Shaping a minibinder against a YCII-related protein

The binder covers a largely helical surface of a YCII-related domain-containing protein from Harpellales. This surface joins a partly hydrophobic helix near the N terminus to a neighboring patch of nonpolar and charged side chains. All structures and outcomes here are computed, and none has been checked by experiment.

Target sequence: MNTISLAFSSTRKLLQANNMNKYLIVVKDFADSECLSRRLSVRQRHMEGAKIIKQNQVLDIGGAILDESQDDKMSGSFLIVNADSVEDVRTLLKNDIYGQSRVWDVENAQITKIKVAPL

Starting binder, 94 residues: MDLEMLERIQRAARRYNHLKHQYQHGGSASASSVASALRPLKKVLKVGLRFFEREAKKLRERMKKNGDTSLSSSRLLTEYHLTVWPIKRFLRKN

Structure prediction before any mutation:
Amino acid sequence: MNTISLAFSSTRKLLQANNMNKYLIVVKDFADSECLSRRLSVRQRHMEGAKIIKQNQVLDIGGAILDESQDDKMSGSFLIVNADSVEDVRTLLKNDIYGQSRVWDVENAQITKIKVAPL
Amino acid sequence: MDLEMLERIQRAARRYNHLKHQYQHGGSASASSVASALRPLKKVLKVGLRFFEREAKKLRERMKKNGDTSLSSSRLLTEYHLTVWPIKRFLRKN
């Protein structure tokens, strides 16, 4: 981690608060025939962003939603994130390359506050 | 410029966190001294919020204009957004 990356992470830690909520996100991809192409073309950049938000404990887990009726075609994403509010979650989705590239239909994302069982 | 802004936030946050910790653990800090450290922290956080939102917007526009698909630019854009989040949270809660 270089000097500037360390400064970013240190700043976040100094502002860190307890009691973040957990949200389950289900966001569908847009339905147009070109959407899957857009998703694949930006996937590597999406994965780099996902690694950073996971390393900073914003993202717990994420993956693709598959459409069984279309031979398991990728049709959306699910995520579990730590955030203060639904508004913060929507901002995270909008800023993601999938949001910026019109892969995710962010306006219609399902964002639900959850509690993970302490197994 | 990023580093300078981050260091300004860090100094103010460390001062506030130190006084808050002393107050909570029966040290020499008073409630009024904690409040006096909170005000300048909120001020620098408001400046930082505008700064990092502007930097993120500029970077995104530059990436579009130049066709920049590099991983390093994508990482920096994410760093900006992840810095804005805790600032907004802090300002809402305090």
């Amino acid at each position: 981690m270089n000097t500037i990356s360390l400064a970013f992470s240190s700043t976040r830690k100094l502002l860190q608060a307890n009691n973040m909520n957990k949200y389950l996100i289900v966001v569908k991809d847009f339905a147009d025939s070109e959407c899957l192409s857009r998703r694949l073309s930006v996937r590597q950049r999406h994965m780099e962003g996902a690694k950073i938000i996971k390393q900073n404990q914003v993202l717990d887990i994420g993956g693709a939603i598959l459409d069984e009726s279309q031979d398991d075609k990728m049709s959306g994403s699910f995520l579990i994130v730590n955030a203060d509010s639904v508004e913060d979650v929507r901002t995270l989705l909008k800023n993601d390359i999938y949001g910026q590239s019109r892969v995710w239909d962010v306006e219609n994302a399902q964002i639900t506050k959850i509690k993970v069982a302490p197994l | 410029m990023d580093l300078e802004m981050l260091e300004r936030i860090q100094r103010a946050a460390r001062r506030y966190n130190h006084l808050k910790h002393q107050y909570q653990h029966g040290g020499s800090a008073s409630a009024s001294s904690v409040a006096s450290a909170l005000r300048p922290l909120k001020k620098v956080l408001k400046v930082g919020l505008r700064f990092f939102e502007r930097e993120a917007k500029k970077l995104r526009e530059r990436m579009k204009k130049n066709g920049d698909t590099s991983l390093s630019s994508s990482r920096l854009l994410t760093e900006y957004h992840l810095t804005v989040w805790p600032i907004k949270r802090f300002l809402r809660k305090n």

Every mutation is made in the binder, on the running best, which at first is the starting design.

The T69D/K93R mutant is set against the running best, and its predicted binding is superior. Loop residue 69 still touches target R45, now with a complementary charge. In helix 3, R93 keeps the salt bridge to target D84 and adds a hydrogen bond to the target's N18 backbone. Either change may help, and both are carried forward.

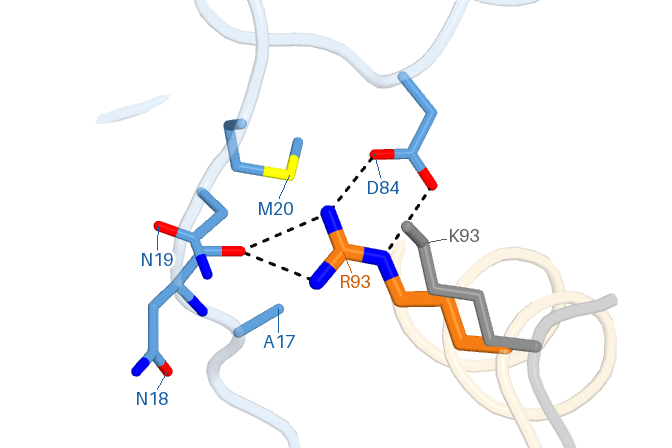
K93R near target N18 and D84, with the old side chain gray, the new one orange and target residues blue. Dashes in these pictures mark polar contacts in a single prediction; the text counts only contacts that most of the models share.

Applied to the running best, R75Y/H81Y strongly disfavors predicted binding. Both helix 3 tyrosines keep a contact, Y75 with target I52 and Y81 with target N95, but the salt bridge from position 75 to target E48 disappears. That lost charge pair is a plausible cause, though H81Y may contribute.

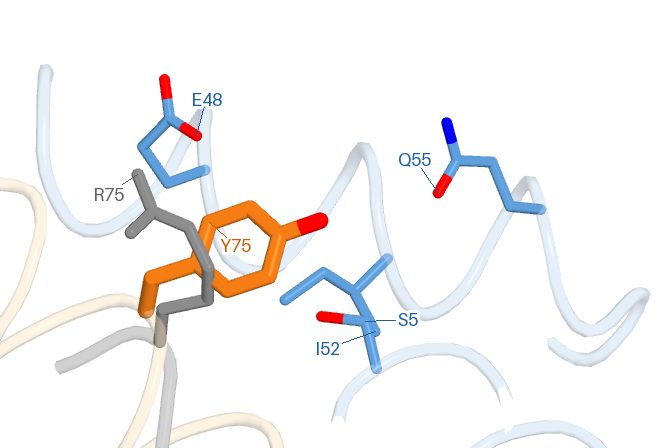
R75Y beside target E48, I52 and Q55.

Judged against the running best, Y80K confers greatly diminished predicted binding. Y80, in helix 3, rests against target F8, and with lysine there the complex cannot be modelled reliably. A flexible, charged chain is probably a poor substitute for a ring beside phenylalanine.

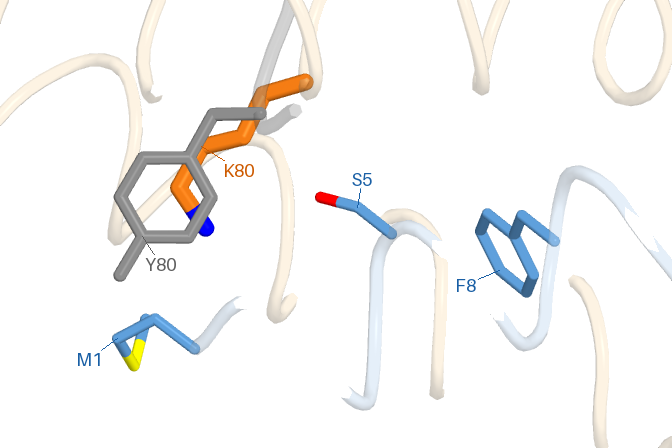
Y80K beside target M1, S5 and F8.

With the running best as the baseline, T83V lowers predicted affinity. In helix 3, valine keeps threonine's contact with target F8 and adds target T11, while binder R89 loses its hydrogen bond to the target's L15 backbone. The two side chains are similar in shape, so the missing hydroxyl may matter.

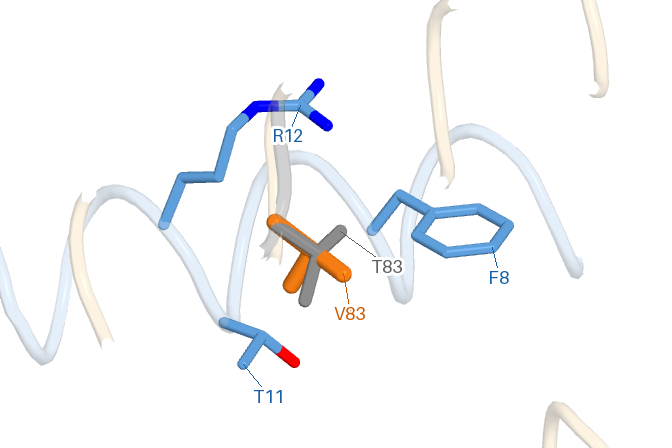
T83V beside target F8, T11 and R12.

The D2N mutant is indistinguishable from the running best in predicted binding. In the N-terminal loop, aspartate only grazes target I4 and F8, whereas asparagine settles against I4. The charge at this edge seems unimportant, and the mutation is not kept.

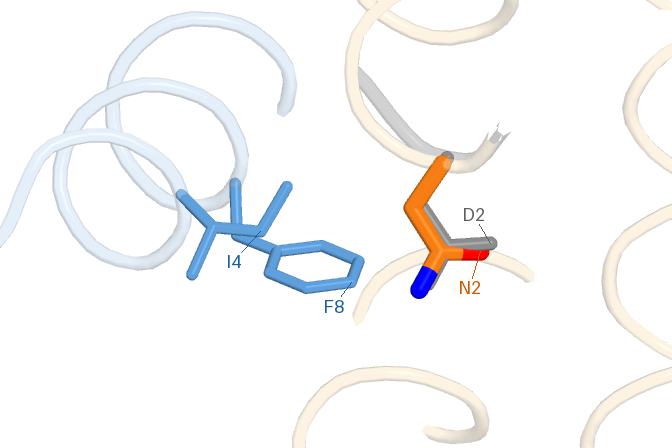
D2N beside target I4 and F8.

L3M/L76F strongly disfavors binding in the prediction. Loop residue L3 touches target I4, and L76 in helix 3 touches target F8, but the mutant has no dependable docked structure. Both replacements are hydrophobic, so shape may be the difficulty, at either position.

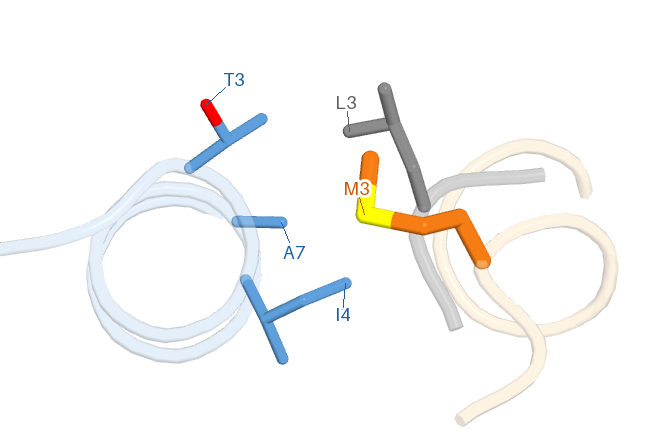
L3M beside target T3, I4 and A7.

Judged against the running best, Q10N/T83F confers diminished predicted binding. In helix 1, the shorter N10 keeps a hydrogen bond to target T11 but loses the one to the target's A7 backbone. F83 spreads across target F8, T11 and R12, while binder E79 loses its salt bridge to R12. The ring may disturb its neighbors, although the two effects cannot be separated.

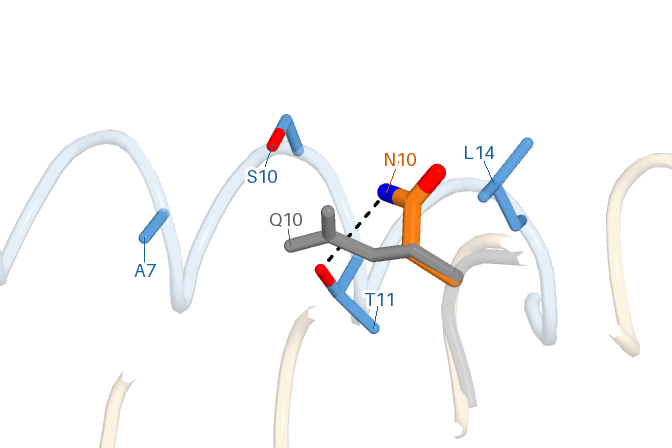
Q10N beside target A7, S10, T11 and L14.

R14I/W85S sharply lowers predicted affinity. Position 14, in helix 1, touches target L14 before and after. In helix 3, W85 covers target V58, A83, D88 and L92, whereas serine offers hydrogen bonds to target D84 and D88. These probably fail to repay the lost nonpolar contact, though R14I may share the cost.

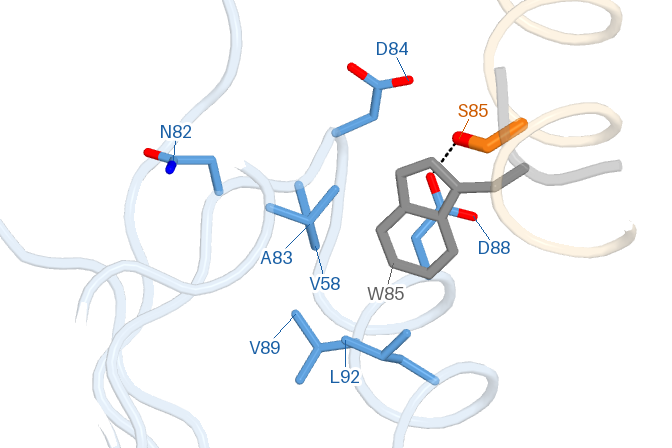
W85S among target V58, A83, D84, D88 and L92.

Set against the running best, L6I/D69N is inferior in predicted binding. In helix 1, isoleucine retains target A7 and F8 but gives up leucine's contact with target T11. N69 forms a hydrogen bond to target R45 but lacks the complementary charge. Either loss could account for the result.

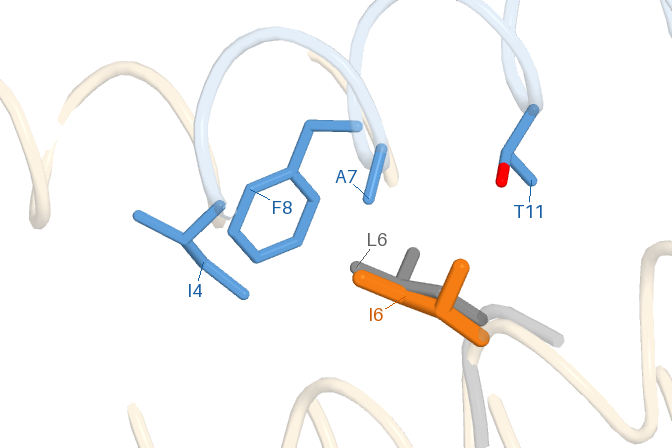
L6I beside target A7, F8 and T11.

Applied to the running best, L82K heavily disfavors modelled binding. L82, in helix 3, nestles among target R12, I52, I53 and N56. Lysine keeps only R12, bringing like charges together. The binder shifts, and its L71 leaves target Q44 and R45, consistent with repulsion and lost hydrophobic contact.

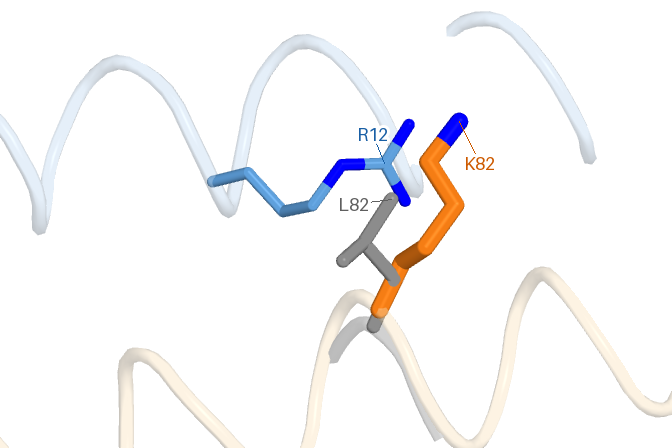
L82K beside target R12, with the old binder laid onto the new pose.

Judged against the running best, F52Y/T78Y confers improved predicted binding. In helix 2, Y52 lies against target F8, which phenylalanine only brushed. In helix 3, T78 touched target I52, whereas Y78 reaches target G49, I53 and D96 and forms hydrogen bonds to D96 and the I97 backbone. Tyrosine seems to suit this mixed site by pairing a ring with a polar tip. Credit cannot be divided, and both mutations are kept.

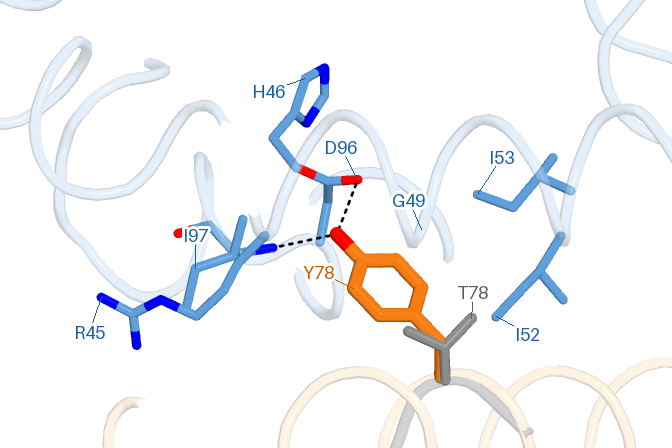
T78Y among target G49, I52, I53, D96 and I97.

With this new running best as the baseline, L45V/E79D greatly lowers predicted affinity. L45, in helix 2, touches target L15, while E79, in helix 3, contacts target F8 and I52 and pairs with target R12. The mutant cannot be placed with confidence. Both replacements conserve chemistry but shorten the side chain, suggesting that reach matters at one or both sites.

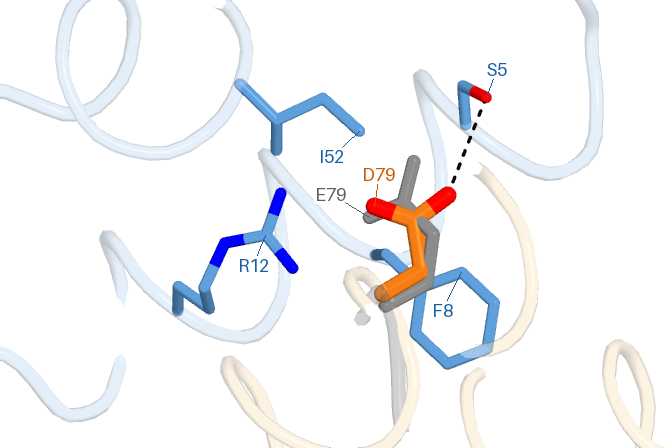
E79D beside target F8, R12 and I52.

The N17H/L71E mutant is far inferior to the running best in predicted binding. N17, in helix 1, makes a hydrogen bond to the target's L14 backbone, and L71, in helix 3, leans on target Q44 and R45. No reliable complex emerges. Histidine may fit poorly, or glutamate may be repelled by nearby target E48.

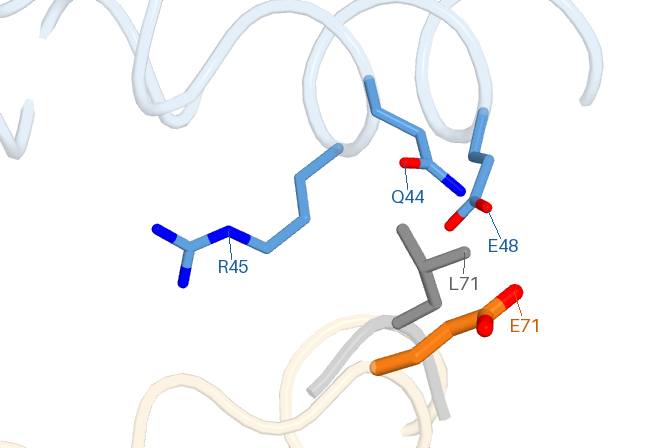
L71E beside target Q44, R45 and E48.

Applied to the running best, L6E/L71E strongly disfavors predicted binding, again leaving the binder's placement uncertain. L6E puts a charge where leucine met target A7, F8 and T11, which is probably costly. L71E is common to this mutant and the previous one, making it suspect, but it is never tested alone.

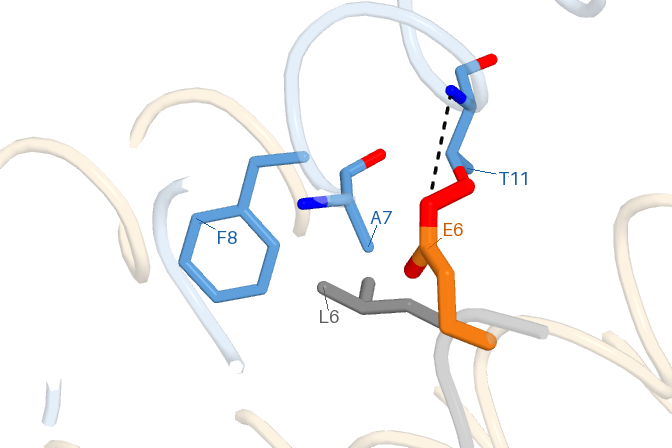
L6E beside target A7, F8 and T11.

Judged against the running best, P86F confers improved predicted binding. Proline touches target R12, and phenylalanine keeps that contact while extending to target V58. The ring probably fills space between them, and removing proline may also steady helix 3. The mutation is carried forward.

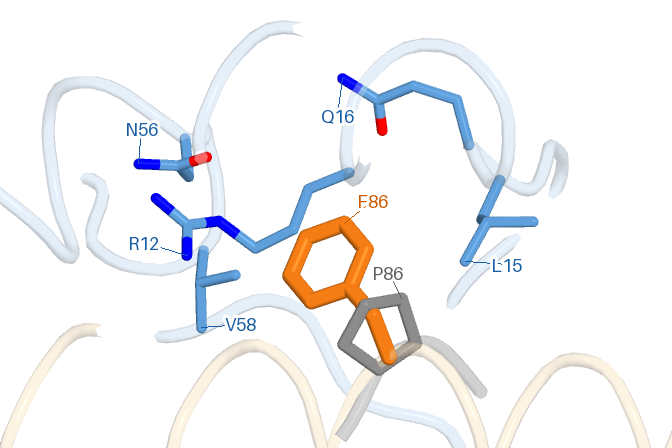
P86F beside target R12, N56 and V58.

L71S/W85I keeps predicted affinity near the level of the new running best. S71 trades contact with target Q44 and R45 for a hydrogen bond to target E48. I85 retains target T91 and L92 but loses V58, A83 and D88. A smaller hydrophobic residue may suffice here, unless the changes offset each other. Neither is kept.

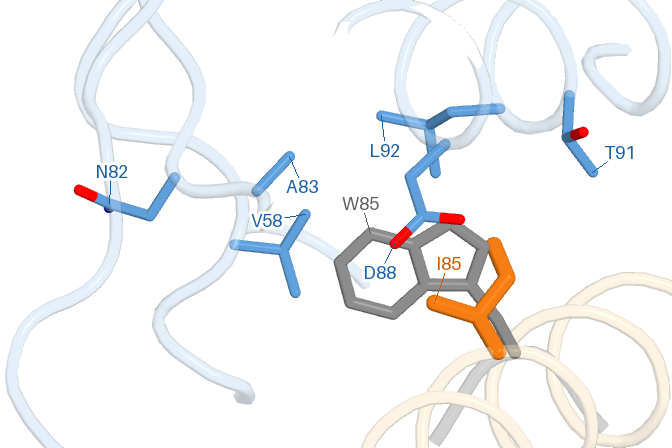
W85I among target V58, A83, D88, T91 and L92.

The W85I/F90N mutant is about equal to the running best in predicted binding. I85 again holds target T91 and L92. In helix 3, N90 scarcely reaches target L15, which F90 contacted, but binder I9 now meets L15 and may compensate. Isoleucine again appears tolerated at 85, and the running best stands.

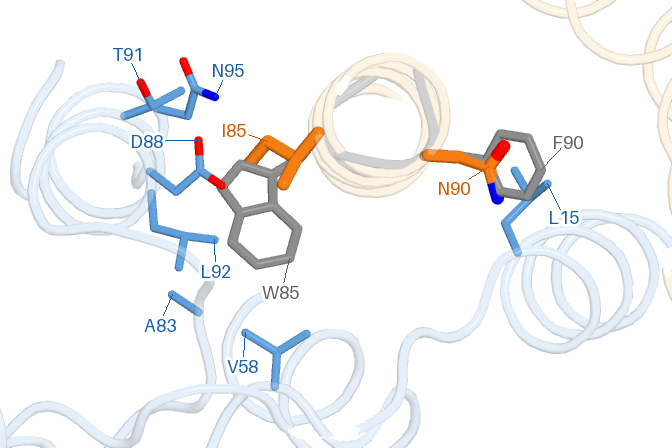
W85I and F90N near target L15, T91 and L92.

Applied to the running best, F86E/I87W disfavors predicted binding. Glutamate stays against target R12 without forming a salt bridge and loses target V58. Next door, W87 makes fuller contact with target L15 than isoleucine did. Losing the ring at 86 fits the earlier gain from P86F, though tryptophan may also crowd the site.

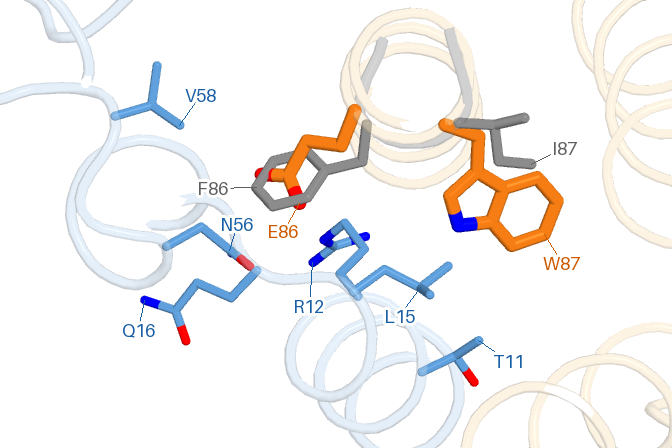
F86E and I87W near target R12, L15 and V58.

The best design overall carries F52Y, T69D, T78Y, P86F and K93R. Its interface is confidently modelled, and its predicted binding is far better than that of the start.

Final binder: MDLEMLERIQRAARRYNHLKHQYQHGGSASASSVASALRPLKKVLKVGLRFYEREAKKLRERMKKNGDDSLSSSRLLYEYHLTVWFIKRFLRRN

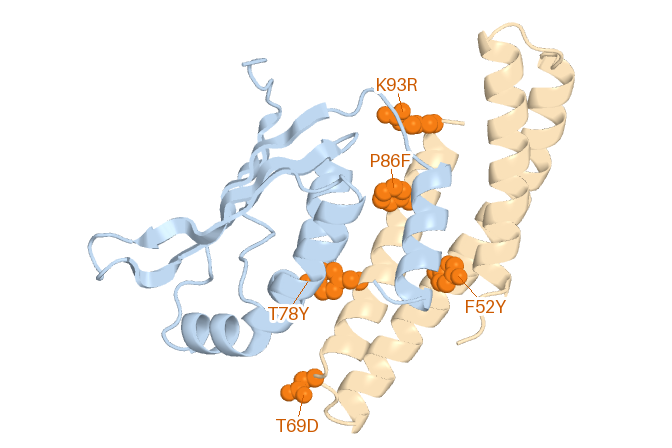
The final complex, with the target pale blue, the binder pale orange and side chains that differ from the start as orange spheres.

Against this target, the predictions favor an interface carried by binder helix 3 and supported by helices 1 and 2. The clearest evidence comes from single mutations: tyrosine at 80 against target F8, leucine at 82 beside target R12, threonine at 83, and phenylalanine at 86 spanning target R12 and V58. Paired mutations suggest tyrosines at 52 and 78, leucines at 6 and 45, glutamine at 10, and a hydrophobic residue at 85, either tryptophan or isoleucine.

Around this core, the predictions favor complementary charges: binder R75 with target E48, binder E79 with target R12, binder R93 with target D84, and perhaps binder D69 near target R45. They disfavor lysine at 80 or 82 and valine at 83. Less certainly, they argue against glutamate at 6, 71 or 86, serine at 85, and shorter side chains at 10, 45 and 79.